# Reshaping a minibinder for a DUF4262 protein

The target, a DUF4262 domain-containing protein from Nocardiaceae: MCKMCRGFGVDNYIDDVRATIETFGWALQYVESEVDRDGIHPAFCYTVGLTDLGSPEIVVTGRGPRESSMILNALGTSVASGMLDIESGIGCAAAGFDLLAIDVPDCADILYVASDVYGTGRFSAVQAVWRDLEGALPWEGIPSTVVQPILGPVPF

The starting minibinder, 66 residues long: REREYRFFGFSGSAFEEAFERFVERYVERYGIDVDDMSEEELDAFLDRAFYAFLDYLAYRRRLRRQ

A model of the two together, with the target as the first chain:
């Protein structure tokens, strides 16, 4: 693919992301679910821009694009307004979901847009883990990390 | 950008083939008509798709460890 060999054209998307951050406060990167030889990989979505506010970026897994954007935009608004200081171990609510923040270690190895905007080692990330309709976290019984993959160590 | 294929364990041609298949799925999923794009629009689209591909590969790698 000529694109992968060019080098300079790849940075146009990052420039667009930077413009979105400047205009709106943060950008969202959504990665659709995929099925491959290893199985089903549920979708994930993350913010790029909350680092400018002294906050970790926030990741959600296992939700479609509409719900992911609703959750992350609500959390981003709360961070930007000073109402939320999200960090590992913090419980919060957004967009009708009850959430638990957990650390995402080695986040630069998984959040490529944020890595190119900020640089390796210059940002951190948490995952906002949603409770199911019965209030359960994925590691608490029937809800499964297959539906909502967990990107870091479980706090308990 | 050439470092990415080595990090994910591809040869150069295998990486390009994987990206091409990813782009085909991406186009189909979002209903994108690449034939209607200008050269500039196509370049921007491929930039976006490339980052989505890298994110997918990294996510897949993370999930394999679980």
């Amino acid at each position: 693919m000529c694109k992968m060999c060019r080098g300079f054209g790849v940075d146009n998307y990052i420039d667009d992301v930077r413009a979105t951050i400047e205009t709106f406060g943060w950008a969202l990167q959504y990665v659709e679910s995929e099925v491959d030889r290893d199985g089903i990989h549920p979708a994930f979505c993350y913010t790029v821009g909350l680092t400018d506010l002294g906050s970790p970026e926030i990741v959600v897994t296992g939700r479609g694009p509409r719900e992911s954007s609703m959750i992350l935009n609500a959390l981003g608004t709360s961070v930007a307004s000073g109402m939320l200081d999200i960090e590992s171990g913090i419980g919060c609510a957004a967009a009708g979901f009850d959430l638990l923040a957990i650390d995402v270690p080695d986040c630069a190895d998984i959040l490529y847009v944020a890595s190119d905007v900020y640089g390796t080692g210059r940002f951190s990330a948490v995952q906002a883990v949603w409770r199911d309709l019965e209030g359960a976290l994925p590691w608490e019984g029937i809800p499964s990390t297959v539906v909502q993959p967990i990107l870091g160590p479980v706090p308990f | 950008r050439e470092r990415e294929y080595r990090f994910f364990g591809f040869s150069g041609s295998a990486f390009e083939e994987a990206f091409e298949r990813f782009v085909e799925r991406y186009v189909e999923r979002y209903g994108i008509d690449v034939d209607d794009m200008s050269e500039e629009e196509l370049d921007a689209f491929l930039d976006r798709a490339f980052y989505a591909f890298l994110d997918y590969l990294a996510y897949r790698r993370r999930l394999r460890r679980q």

The target site combines a largely hydrophobic surface (Val10, Tyr13, Phe44, Tyr46, Ile110, Tyr112, Leu151) with an acidic loop (Glu32, Glu34, Asp36). The binder lays helix 2 across the site, while helix 1 meets the loop. All structures here, and every gain, loss or unchanged result, are computed estimates rather than measurements.

## 1. A58G

Problem: The starting design is the current lead. What does A58G in helix 2 do?

Solution: The modelled interaction gets weaker. Binder Ala58 rests its methyl group against target Ile110 and Tyr112, whereas glycine makes no lasting contact and the binder changes position. Lost packing and a more flexible helix may both contribute.

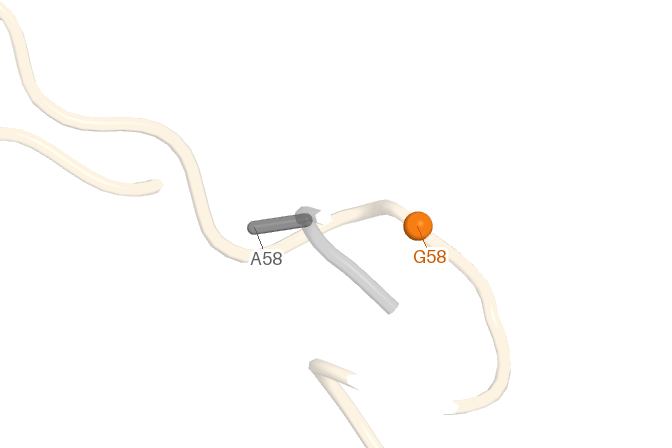
A58G, with the old binder overlaid on the new pose; close-ups show old side chains gray, new ones orange and target residues blue, though none is near enough here. Dashes in these pictures mark polar contacts in a single prediction; the discussion ignores those that don't recur across predictions.

## 2. R25I and D55Y

Problem: What happens with R25I in helix 1 and D55Y in helix 2?

Solution: The modelled interaction becomes far weaker, and the variant cannot be reliably placed. In the current lead, Arg25 pairs with target Glu34, while Asp55 hydrogen-bonds to target Gln29, Tyr46 and the Tyr112 backbone. Tyrosine probably fits that polar niche poorly, but either swap could be responsible.

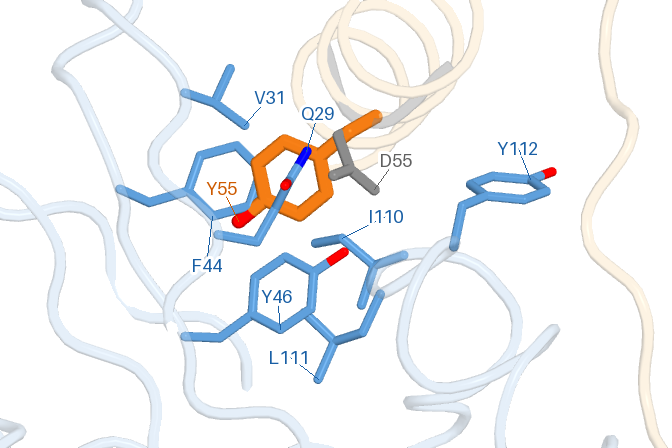
D55Y overlaid on the earlier pose, near target Gln29, Tyr46 and Tyr112.

## 3. R29K and D55F

Problem: How does R29K in helix 1 fare alongside D55F?

Solution: The modelled interaction weakens sharply, leaving no trustworthy arrangement. Binder Arg29 normally engages target Glu32, Ser33 and Glu34, and lysine at least keeps its charge. Phenylalanine cannot supply aspartate's hydrogen bonds, making it the likelier cause.

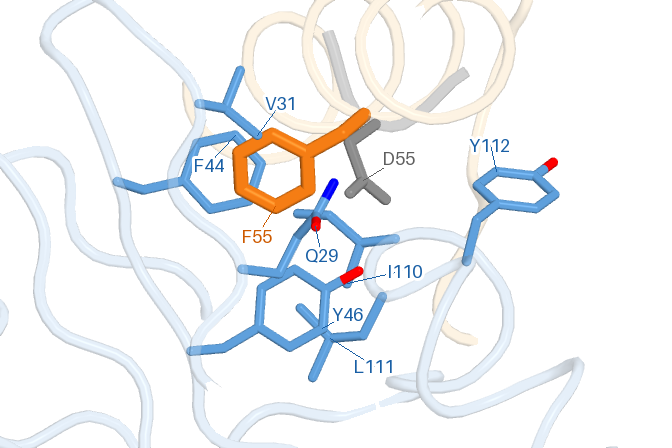
D55F on the earlier pose, among target Gln29, Val31 and Tyr46.

## 4. A52H and D55M

Problem: What follows from A52H and D55M, about a helical turn apart?

Solution: A much weaker modelled interaction results, with placement uncertain. Binder Ala52 only grazes target Gln29 and Val31, and histidine might crowd them. Methionine is flexible but lacks the carboxylate that accepts hydrogen bonds at position 55.

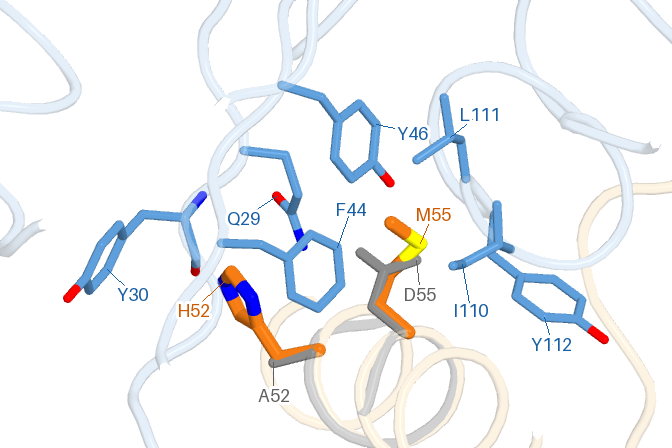
A52H and D55M on the earlier pose, beside target Gln29, Tyr30 and Tyr46.

## 5. F19R and F50A

Problem: What if each helix gives up a phenylalanine, through F19R and F50A?

Solution: The modelled interaction is far weaker, and no convincing complex forms. Binder Phe50 lies against target Val10, while binder Phe19 has no persistent target partner. Removing both rings may disturb the binder's own packing as well as the interface.

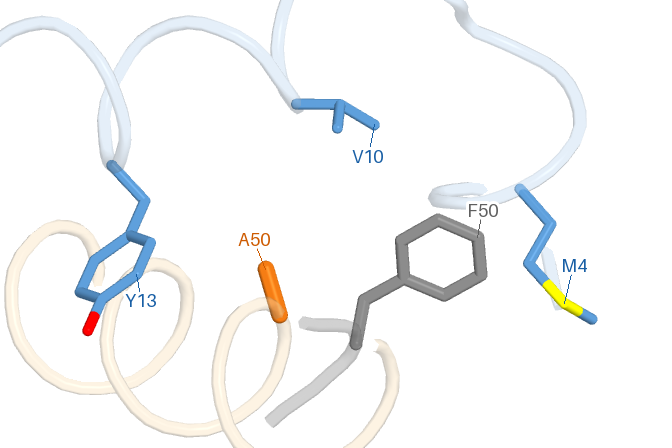
F50A on the earlier pose, near target Met4, Val10 and Tyr13.

## 6. L46I and D47N

Problem: What do the adjacent helix 2 swaps L46I and D47N do?

Solution: The modelled interaction is about unchanged, so neither is kept. Position 46 makes no steady target contact either way. Binder Asp47 touches target Gly9 and hydrogen-bonds to the Val10 backbone, whereas asparagine merely brushes target Asn12 and Tyr13. Other packing on target Val10 also disappears, perhaps offset by binder Tyr59 reaching target Ile110.

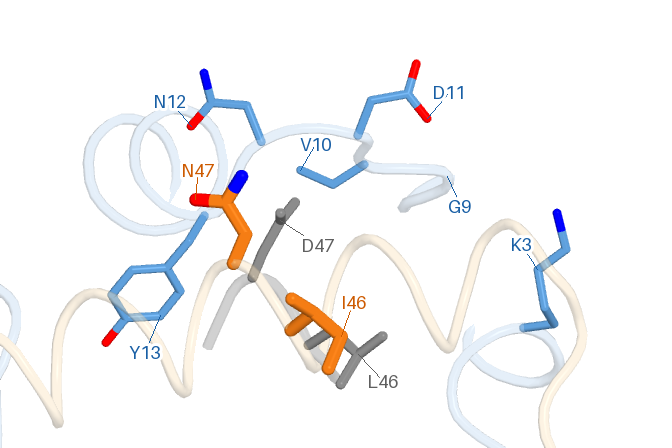
L46I and D47N, with target Gly9, Val10, Asn12 and Tyr13.

## 7. F50V and L54V

Problem: How does helix 2 respond to F50V and L54V?

Solution: The modelled interaction gets much weaker, with no dependable pose. Binder Phe50 and Leu54 ordinarily cover target Val10 and Tyr112, respectively. Valine is shorter and less suited to helices, so both reach and helix stability may suffer.

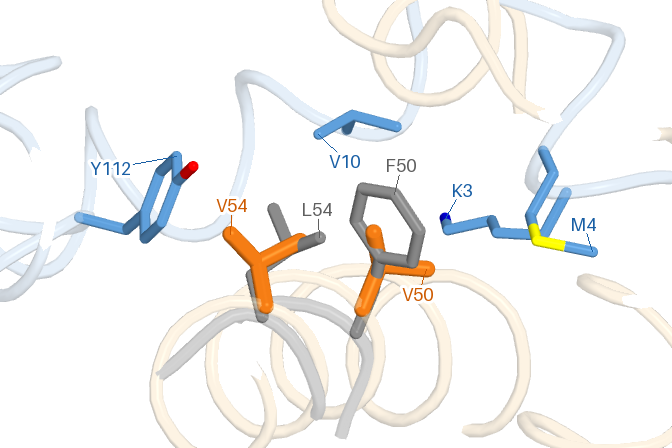
F50V and L54V on the earlier pose, near target Val10 and Tyr112.

## 8. A52Q and Y59M

Problem: What comes of A52Q and Y59M, both in helix 2?

Solution: The modelled interaction gets stronger, and this variant becomes the current lead. Binder Gln52 reaches further than alanine and hydrogen-bonds to the backbone of target Tyr30. Binder Met59 gives up tyrosine's contacts with target His41 and Pro42 but stays against Phe44 and Leu151, a surface suited to a flexible, nonpolar chain. Either swap could account for the gain.

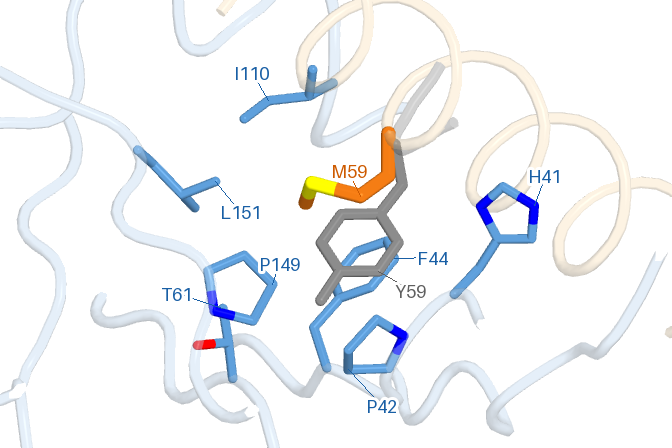
Y59M, with target His41, Pro42, Phe44 and Leu151.

## 9. F10M, E39D, R48A and Y56F

Problem: What about F10M in a loop, plus E39D, R48A and Y56F in helix 2?

Solution: Together they strengthen the modelled interaction, and all four are carried forward. Binder Phe56 loses tyrosine's hydrogen bond to target Asp36 but still lies against Glu34 and His41. Binder Ala48 touches target Tyr13 as arginine did, while positions 10 and 39 have no lasting target partners. These contacts do not explain the gain.

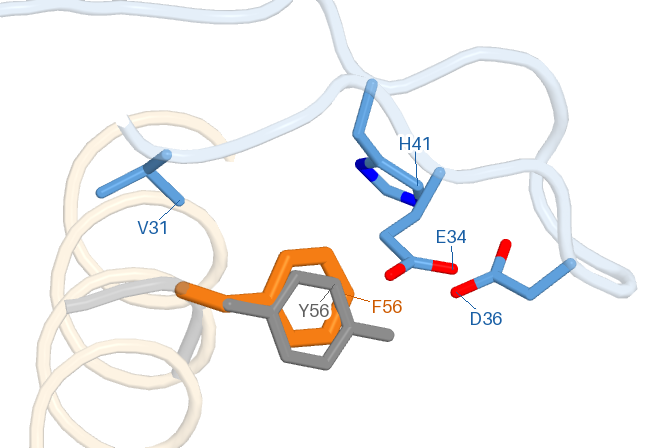
Y56F, with target Glu34, Asp36 and His41.

## 10. E20K and Y51E

Problem: How do E20K in helix 1 and Y51E in helix 2 play out?

Solution: The modelled interaction weakens greatly, and the binder's position becomes uncertain. Binder Tyr51 nestles among target Val10, Tyr13, Ile14, Tyr112 and Val113 and hydrogen-bonds to Asp116. Glutamate would bring a negative charge into this hydrophobic pocket, beside another acid. That seems the likelier cause, since binder Glu20 has no regular target contact.

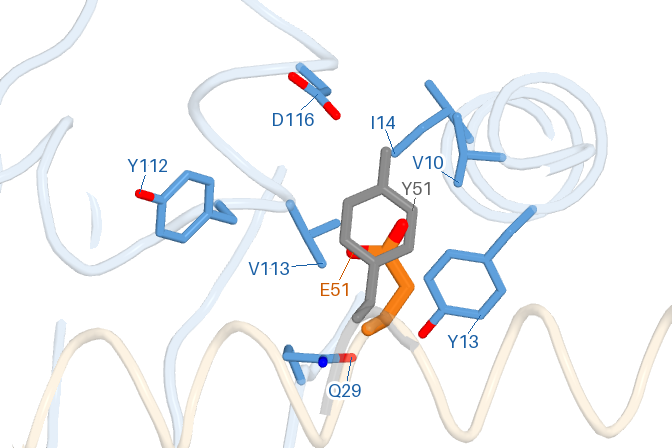
Y51E on the earlier pose, among target Tyr13, Ile14, Tyr112 and Asp116.

## 11. R60K

Problem: What does R60K in helix 2 do alone?

Solution: The modelled interaction holds roughly steady, and arginine stays. Lysine preserves the salt bridge to target Asp36 and the contact with His41, and also pairs with Asp38. An extra salt bridge need not bring a net gain.

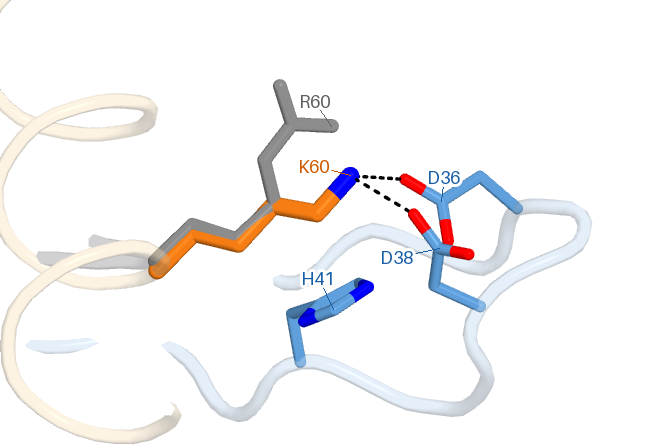
R60K, with target Asp36, Asp38 and His41.

## 12. R25Q, D47A, F50H and L54M

Problem: What results from combining R25Q, D47A, F50H and L54M?

Solution: The modelled interaction is much weaker, without a credible pose. In the current lead, Arg25 and Asp47 form salt bridges with target Glu34 and Lys3. Binder Phe50 meets target Phe8 and Val10, and binder Leu54 meets target Tyr112. Charge pairing and hydrophobic packing change together, so the cause cannot be isolated.

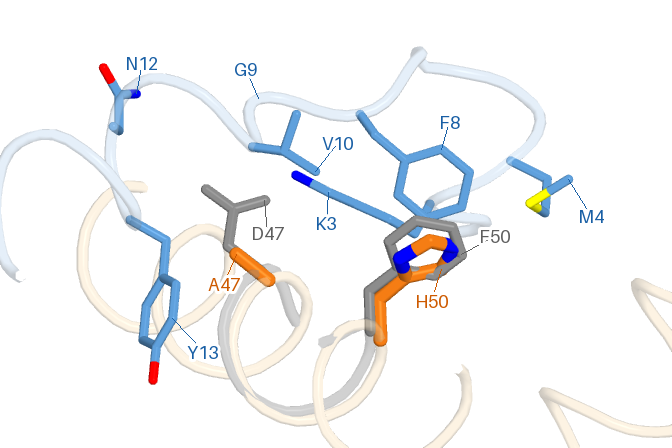
D47A and F50H on the earlier pose, near target Lys3, Phe8 and Val10.

## 13. R1M, Y5H, L42V and D55Y

Problem: What if the loop swaps R1M and Y5H join L42V and D55Y in helix 2?

Solution: The modelled interaction becomes far weaker, and no reliable placement emerges. Of the four replaced residues, only Asp55 consistently touches the target, which suggests that losing its hydrogen bonds or adding bulk there is costly.

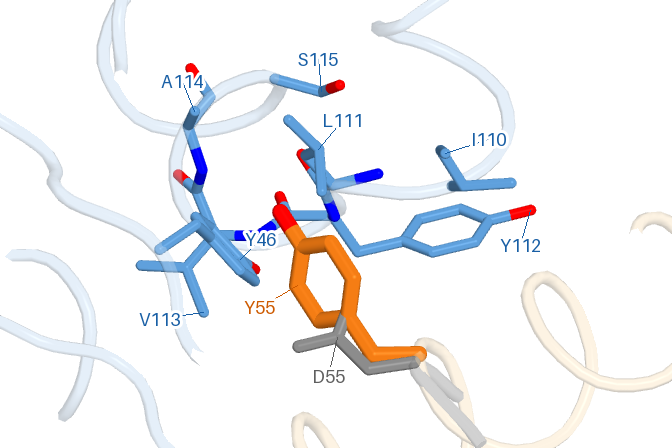
D55Y on the earlier pose, beside target Tyr46, Ile110 and Tyr112.

## 14. Y5H

Problem: How does Y5H behave by itself?

Solution: The modelled interaction stays much the same, and the swap is not retained. Neither ring holds a target contact, although binder Asp47 slips off target Gly9. Y5H alone is therefore unlikely to explain the previous loss.

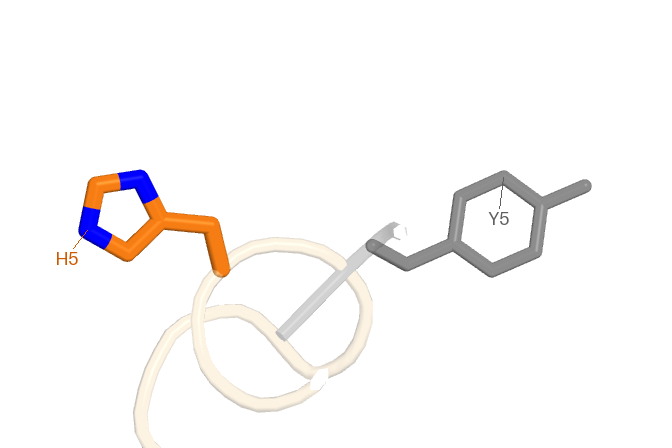
Y5H, with the old binder overlaid on the new pose and no target residue close enough to draw.

## 15. Y30H

Problem: What is the effect of Y30H in helix 1?

Solution: A stronger modelled interaction makes this variant the current lead. Histidine, like tyrosine, touches and hydrogen-bonds to target Glu32. Elsewhere, binder Phe8 and Arg29 lose packing against target Tyr112 and Glu32, respectively. The smaller, more polar ring may suit the acidic loop, but the contacts leave the gain unexplained.

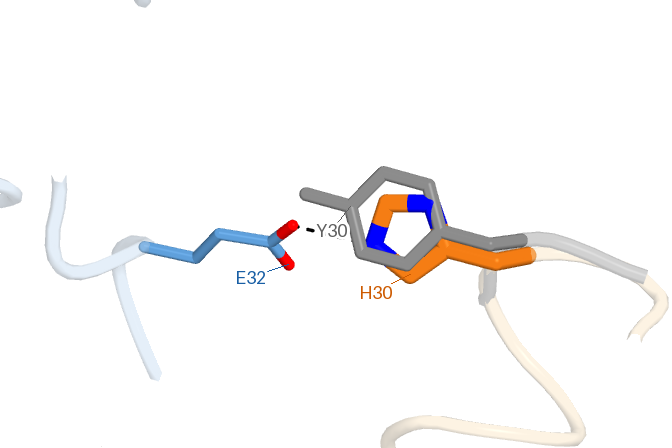
Y30H beside target Glu32.

## 16. A58G and R60K

Problem: How does the current lead take A58G together with R60K?

Solution: The modelled interaction gets far weaker. The binder shifts, so position 58 leaves target Ile110 and Tyr112, and position 60 leaves target Asp36 and His41. R60K was neutral earlier, which points toward glycine.

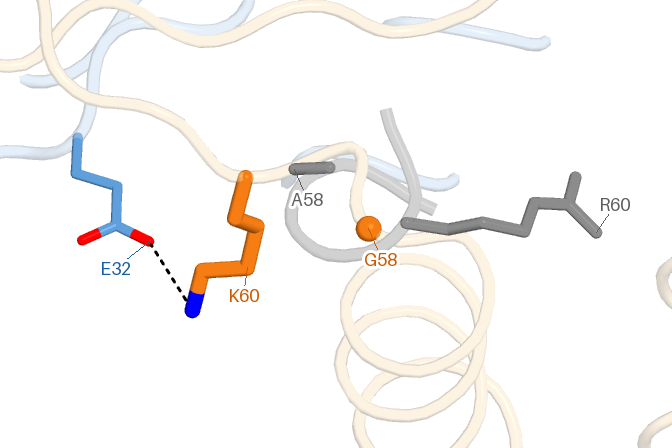
A58G and R60K, with the old binder overlaid on the new pose and target Glu32 drawn.

## 17. A58G

Problem: What does A58G do to the current lead without R60K?

Solution: Again the modelled interaction is far weaker. The binder repositions and position 58 loses target Ile110 and Tyr112. Removing this one methyl group is enough for a large predicted loss.

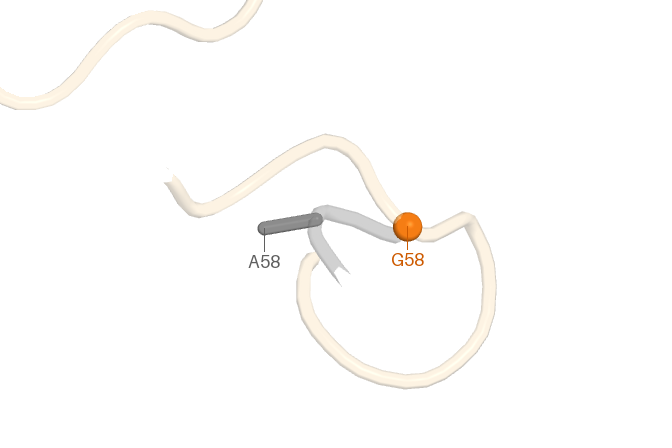
A58G, with the old binder overlaid on the new pose and no target residue within drawing range.

## What this target wants

The best design comes from variant 15 and carries F10M, Y30H, E39D, R48A, A52Q, Y56F and Y59M: REREYRFFGMSGSAFEEAFERFVERYVERHGIDVDDMSDEELDAFLDAAFYQFLDFLAMRRRLRRQ

Its modelled interaction is far stronger than the starting design's, and its interface is confidently predicted.

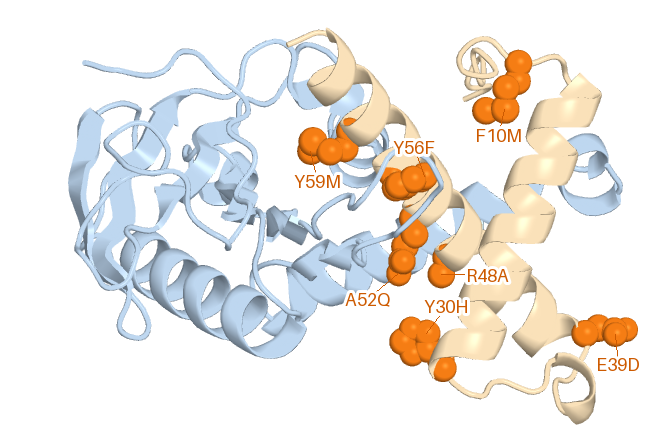
The final complex, with the target pale blue, the binder pale orange and side chains that differ from the start as orange spheres.

The predictions favor a helix that presents Tyr51 to the hydrophobic pocket beside target Asp116, a compact hydrogen-bond acceptor, Asp55, to target Gln29 and Tyr46, and a methyl group, from Ala58, to target Ile110 and Tyr112. Of these, only Ala58 is tested alone. Around them, the best design uses nonpolar side chains at positions 50, 54, 56 and 59.

Facing the target's acidic loop, the favored design has positive charges at binder positions 25, 29 and 60, where the last also tolerates lysine, and histidine rather than tyrosine at 30.

The predictions argue against glycine at 58 and, from combined swaps only, against bulky uncharged residues at 55, an acid at 51 and smaller side chains at 50.